# Recognition of a ribosomal protein N-acetylase by a minibinder

The target is an acetyltransferase from Hyphomicrobiales, a ribosomal protein N-acetylase or one domain of it, and the binder is a helical protein of 67 residues.

Target: MNLETERLFMRPVRTWDAEALHCLHCDPLVFKFMEGIPPTREMSDAWLSLYLHDWETHGYGFWMVYERKANGDLRFVGKSGLRRFGENDIQTACFLFGARCGQGIGPESLQPVIEFAFATQSIDRLVSLVRSTNIRALKTRTPMGYSYLGPVVFDGKKYQFFELRRPRK

Starting design: MITKNELKLLIMKVMEDAMFQPFEDREELIESIKKAVRKEGASKEDVIEVMRKLGGFDEEEIRKVVE

Helix 1 of the binder supplies most of the interface. Its Leu9, Met12 and Met15 lie along a target helix bearing Met43, Ala46, Trp47 and Leu50. Further on, binder Glu16 pairs with target Arg83, and binder Phe20 rests on the target's sheet. Helices 2 and 3 add flanking contacts.

All structures and effects described here come from prediction, and none has been confirmed by experiment.

## F20I+R26E

In the F20I+R26E variant, predicted recognition of the target is far poorer than in the starting design. Binder Phe20 had covered target Arg83, Gln91, Ala93 and Phe95, while Arg26 in helix 2 lay against target Met34. No reliable pose emerges, and either the β-branched isoleucine or the charge reversal could be responsible.

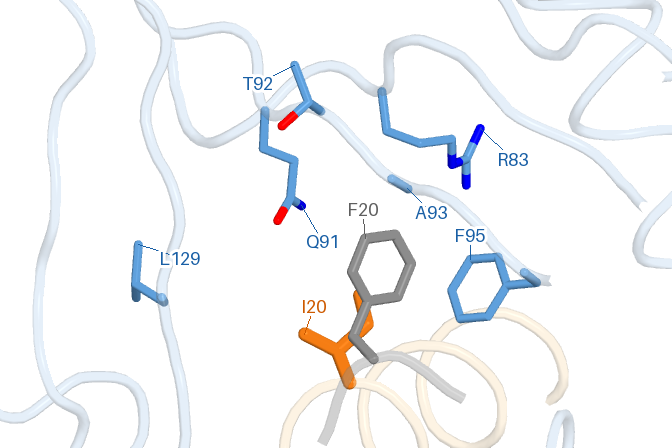
F20I overlaid on the earlier pose near target Arg83, Ala93 and Phe95, with the old side chain gray, the new one orange and target residues blue. Throughout, dashed lines are the polar contacts of just the one model drawn; the text counts only contacts that most of the models share.

## P22G+F23S

P22G+F23S is expected to strengthen binding, and this variant becomes the current lead. Both positions lie in the loop after helix 1. Phe23 gives up its contact with target Lys157, and the new residues only graze the target. Meanwhile, binder Met19 reaches target Phe33 and binder Gln21 gains a hydrogen bond to target Tyr159. A more flexible loop may let these neighbors settle.

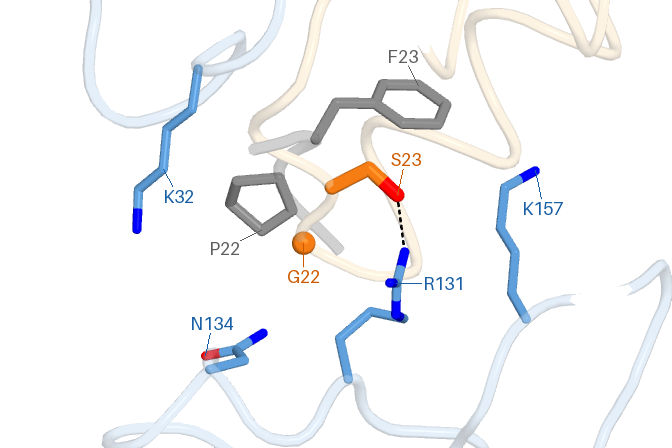
P22G and F23S near target Lys32, Arg131, Asn134 and Lys157.

## L9A+K13R+L29Y

Predicted binding by L9A+K13R+L29Y resembles that of the current lead, which is retained. In helix 1, Ala9 loses most of leucine's packing on target Ala46 and Leu50, while Arg13 reaches Leu50 and forms a salt bridge with target Asp54. Tyr29 in helix 2 still meets target Phe33. Gains and losses may cancel.

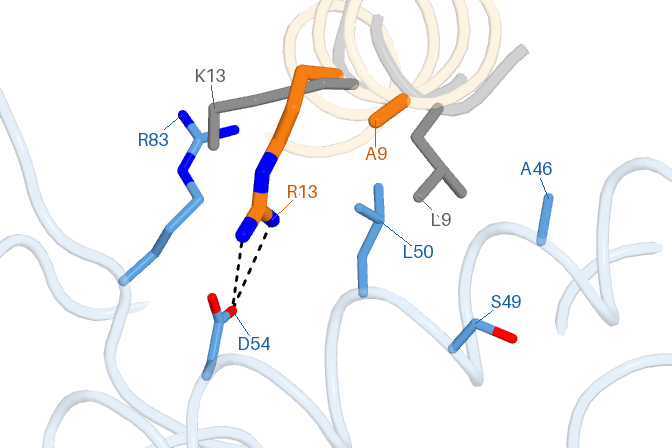
L9A and K13R near target Ala46, Leu50, Asp54 and Arg83.

## L29I

With L29I, modelled recognition is essentially intact, and the lead stands. Isoleucine preserves the contact with target Phe33, although binder Met15 loses its own. This flanking site seems to accept different hydrophobic shapes.

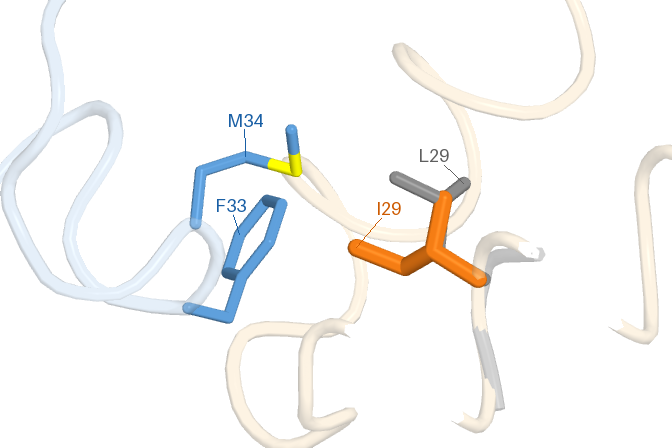
L29I beside target Phe33 and Met34.

## E16S

E16S is predicted to weaken binding and is set aside. Glu16 had packed against target Trp47 and Tyr51, hydrogen-bonded to Tyr51 and formed a salt bridge with Arg83. Serine offers only a hydrogen bond to Arg83, suggesting that a small, neutral hydroxyl cannot replace the carboxylate.

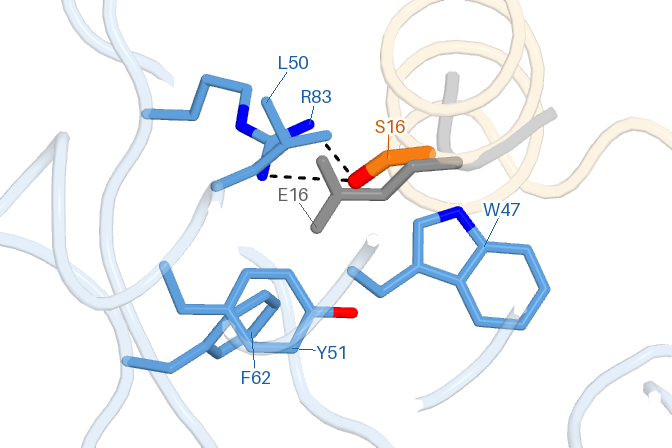
E16S among target Trp47, Tyr51 and Arg83.

## K8D+A18V

Computed binding by K8D+A18V falls far behind that of the current lead, with no dependable pose. These helix 1 positions had touched target Ala46 and Phe33, respectively. Asp8 might be repelled by nearby target Glu42, or Val18 might crowd Phe33.

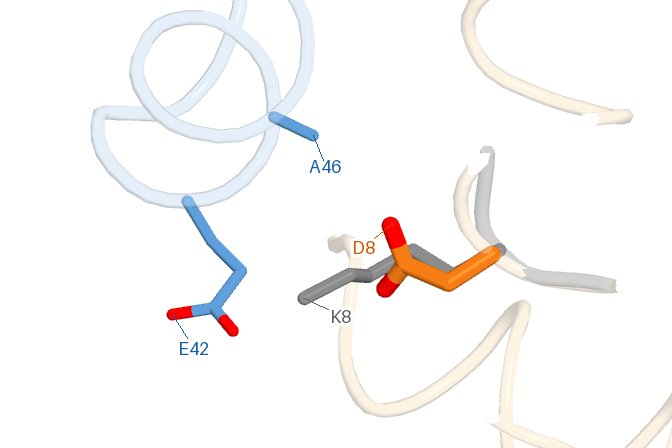
K8D superimposed on the earlier pose near target Glu42 and Ala46.

## L9K+E16I+L29S

In the L9K+E16I+L29S variant, predicted recognition is much poorer, and the binder cannot be placed with confidence. Polar residues replace the leucines that met target Ala46, Leu50 and Phe33, and a hydrocarbon replaces the partner of target Arg83. Any of these mismatches could contribute.

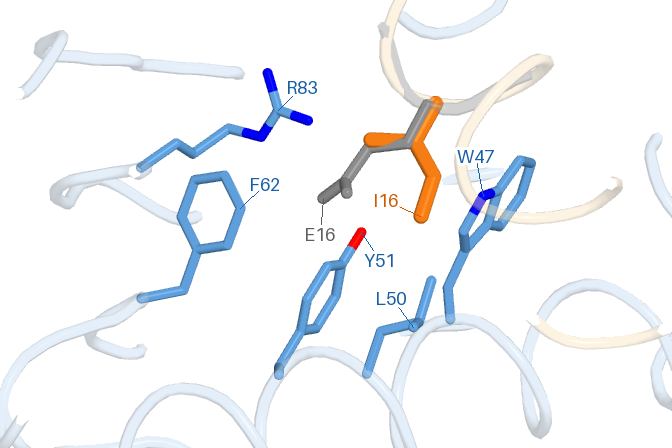
E16I overlaid on the earlier pose near target Trp47, Tyr51 and Arg83.

## M12E+F57Y

M12E+F57Y is expected to weaken binding severely and yields no trustworthy complex. Binder Met12 had nestled among target Met43, Ala46 and Trp47, and Phe57, in the loop after helix 3, also touched Met43. A charge on this nonpolar patch is plausibly costly, though the tyrosine may share the blame.

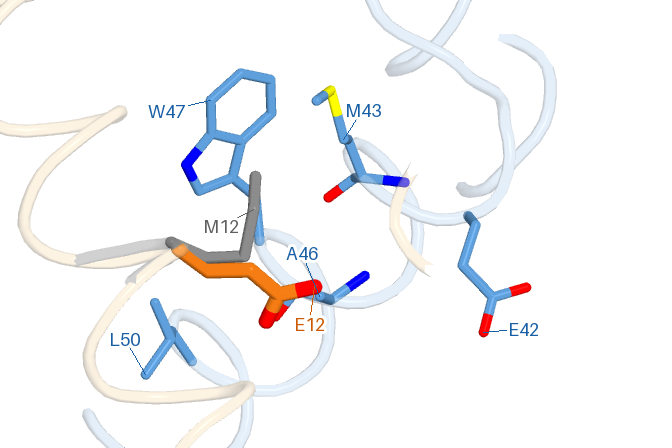
M12E superimposed on the earlier pose near target Met43, Ala46 and Trp47.

## E16T+E28D

Predicted binding by E16T+E28D trails the current lead by a wide margin. Thr16 hydrogen-bonds to target Trp47 but loses the hydrogen bond to Tyr51 and the salt bridge to Arg83, and binder Phe20 shifts off target Phe95. In helix 2, Asp28 keeps glutamate's contacts with target Arg131 and Lys157, making position 16 the likelier cause.

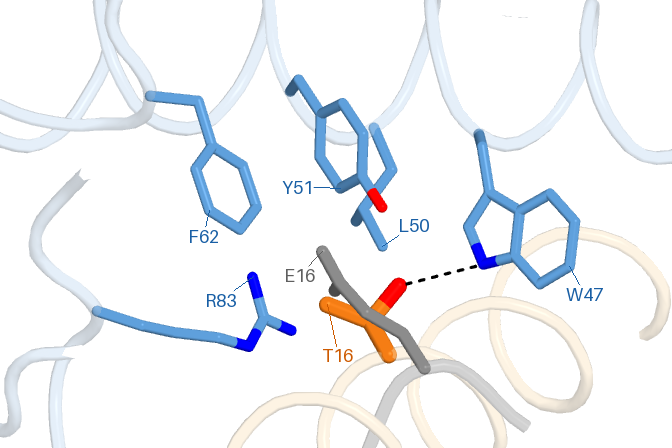
E16T among target Trp47, Tyr51 and Arg83.

## K13F+D17N+E28R

For K13F+D17N+E28R, modelled recognition is far poorer, with no credible pose. Phe13 removes a like charge from beside target Arg83, but Asn17, a turn along helix 1, removes that arginine's salt-bridge partner. Arg28 puts a positive charge where glutamate paired with target Arg131. Lost charge complementarity is a reasonable explanation.

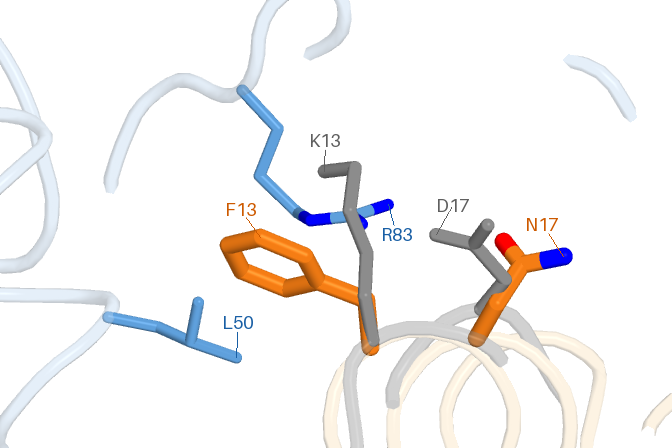
K13F and D17N overlaid on the earlier pose near target Leu50 and Arg83.

## E16D

E16D is predicted to leave binding about unchanged and is not adopted. Aspartate still packs on target Trp47 and Tyr51, with the Tyr51 hydrogen bond and Arg83 salt bridge intact. The carboxylate appears to matter more than side-chain length.

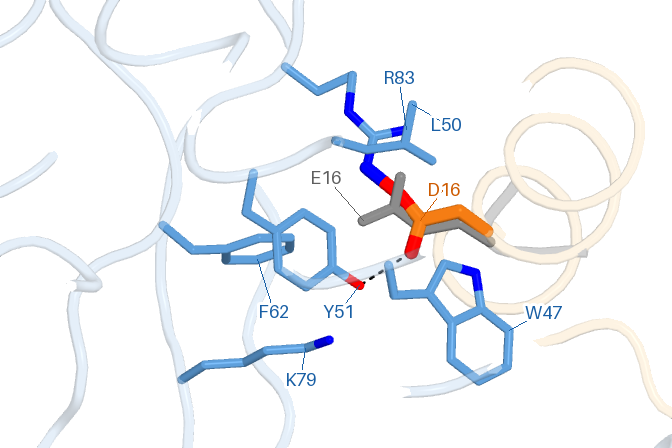
E16D near target Trp47, Tyr51, Lys79 and Arg83.

## F20L

Computed binding by F20L surpasses that of the current lead, which it replaces. Leucine keeps target Gln91, Ala93 and Phe95 while releasing Thr92 and Arg83. Binder Glu16 gains packing on target Phe62 and a salt bridge to Lys79, so the smaller residue may let helix 1 seat more closely.

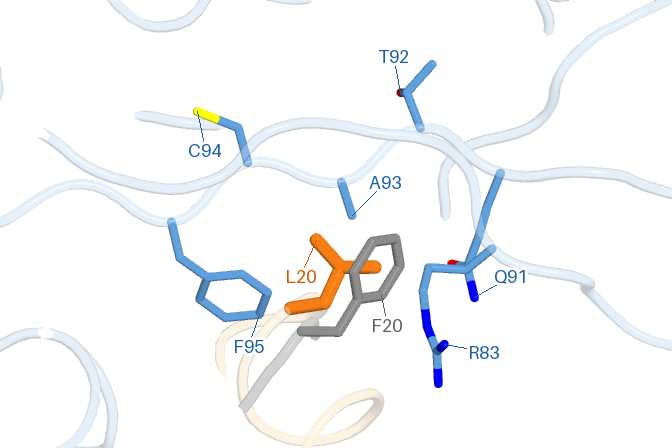
F20L against target Gln91, Ala93 and Phe95.

## M12W+E16I+G22Q

In the M12W+E16I+G22Q variant, predicted recognition is much poorer and no convincing pose is found. Trp12 adds bulk against the target helix, Ile16 cannot pair with target Lys79 or Arg83, and Gln22 replaces a flexible loop glycine that made little contact. Their effects cannot be separated.

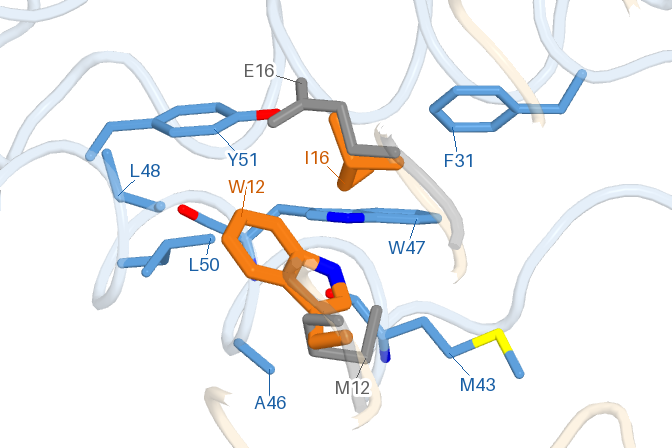
M12W and E16I superimposed on the earlier pose near target Met43, Trp47 and Tyr51.

## E16Y+Q21D

E16Y+Q21D is expected to weaken binding greatly, leaving the pose uncertain. Tyrosine removes the acid from position 16. At the end of helix 1, aspartate replaces a glutamine that packed on target Leu129 and hydrogen-bonded to Tyr159, and it may be too short for those roles.

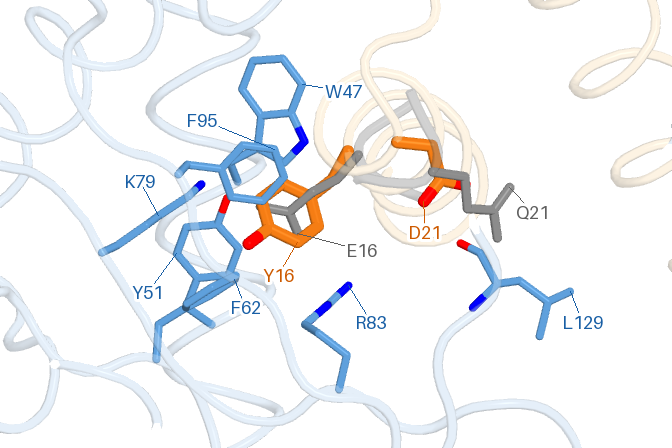
E16Y and Q21D overlaid on the earlier pose near target Tyr51, Arg83 and Leu129.

## Q21L

Predicted binding by Q21L trails that of the current lead. Leucine retains the packing on target Leu129 and Tyr159 and the backbone hydrogen bond with Arg131. The hydrogen bond to Tyr159 disappears, which points to a useful role for glutamine's amide.

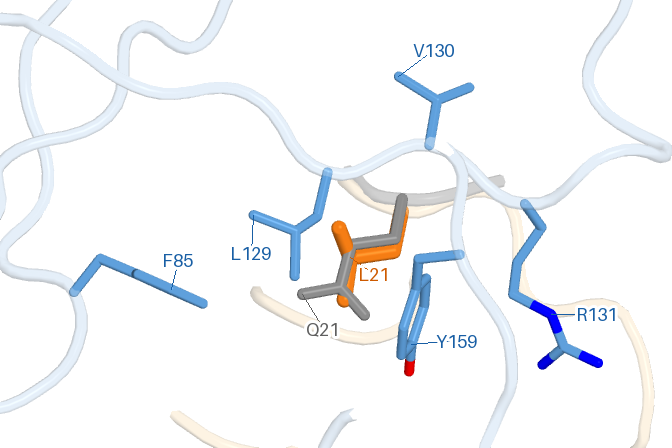
Q21L near target Leu129, Arg131 and Tyr159.

## L54I

With L54I, modelled recognition is poorer. In helix 3, leucine had touched target Glu42 and Met43 and made a backbone hydrogen bond to Thr40. Isoleucine keeps only Met43, which binder Phe57 no longer reaches. Branching near the backbone probably disturbs this flank.

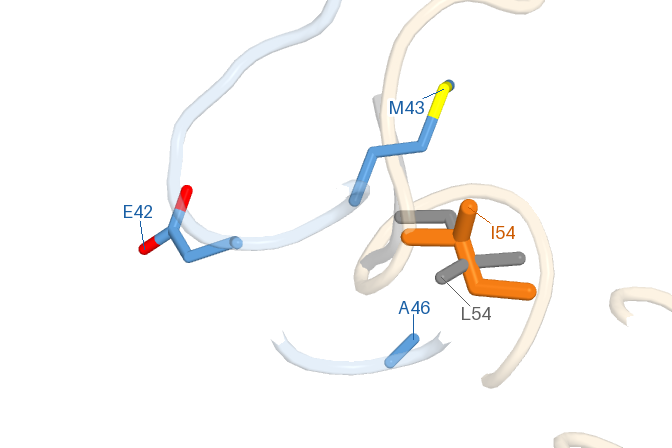
L54I beside target Glu42, Met43 and Ala46.

## R26K+L29R+K53G

R26K+L29R+K53G is predicted to weaken binding markedly. Lys26 still touches target Glu35, and Arg29 keeps target Phe33 while adding a hydrogen bond to its backbone and contact with Met34. Position 53 in helix 3 remains marginal, although glycine could loosen that helix. Helix 1 sheds some packing, but the contacts do not readily explain so large a drop.

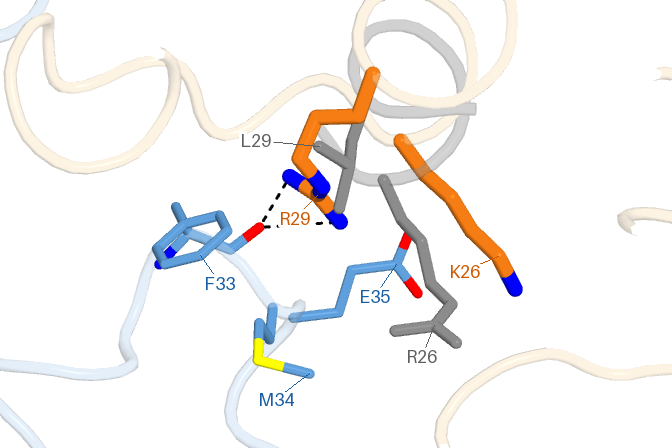
R26K and L29R near target Phe33, Met34 and Glu35.

## M12A+E16D+S23F

Computed binding by M12A+E16D+S23F surpasses that of the current lead, and all three mutations are kept. Ala12 gives up packing on target Met43 and Trp47 but retains Ala46 and the backbone hydrogen bond to Trp47. Asp16 holds target Tyr51 and Arg83 while losing Lys79, Phe62 and Phe95. The restored Phe23 trades serine's hydrogen bond to target Arg131 for packing on Phe33 and a backbone hydrogen bond to Thr133.

Binder Lys8 also gains a salt bridge with target Glu42. Smaller side chains may allow a closer approach, but no single mutation can be credited.

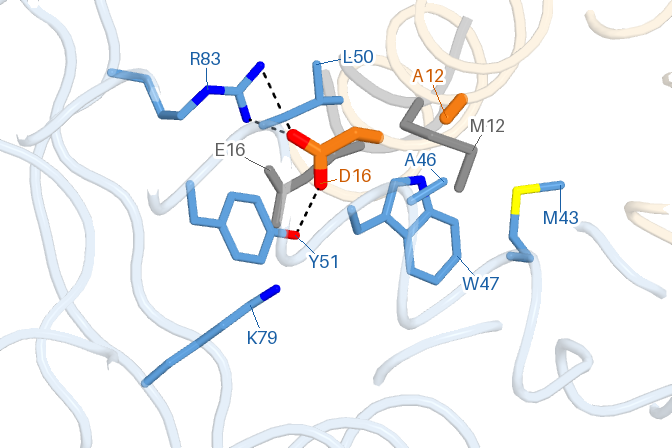
M12A and E16D near target Ala46, Trp47, Tyr51 and Arg83.

## The final design

This last variant is the best overall, differing from the start by M12A+E16D+F20L+P22G. Its predicted binding is far better, and its interface is modelled with confidence.

Final design: MITKNELKLLIAKVMDDAMLQGFEDREELIESIKKAVRKEGASKEDVIEVMRKLGGFDEEEIRKVVE

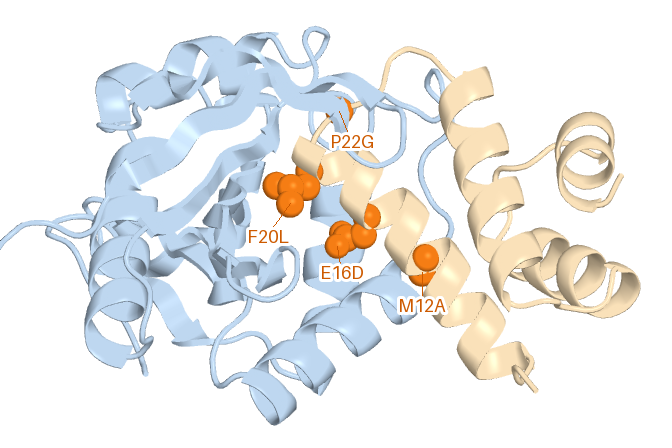
The final complex, with the target pale blue, the binder pale orange and side chains that differ from the start as orange spheres.

## What the target asks of a binder

The predictions favor an interface carried by helix 1, with nonpolar residues at binder positions 12, 15 and 19 facing the patch around target Phe33, Met43 and Trp47. Alanine suffices at 12 in the final context. Position 16 calls for glutamate or aspartate to engage target Tyr51 and Arg83. Leucine is preferred to phenylalanine at 20, and glutamine to leucine at 21.

Around this core, the best models have glycine at binder position 22, a hydrophobic residue at 29 and leucine at 54. Their charges complement the target's, with binder Lys8 facing Glu42, Asp17 facing Arg83 and Glu28 facing Arg131.

The predictions argue against removing the acid at 16, losing the hydrogen bond at 21 or placing isoleucine at 54. Charge or extra bulk at 12, isoleucine at 20 and charge reversals at 8, 26 or 28 also warrant caution, although these were seen only alongside other mutations.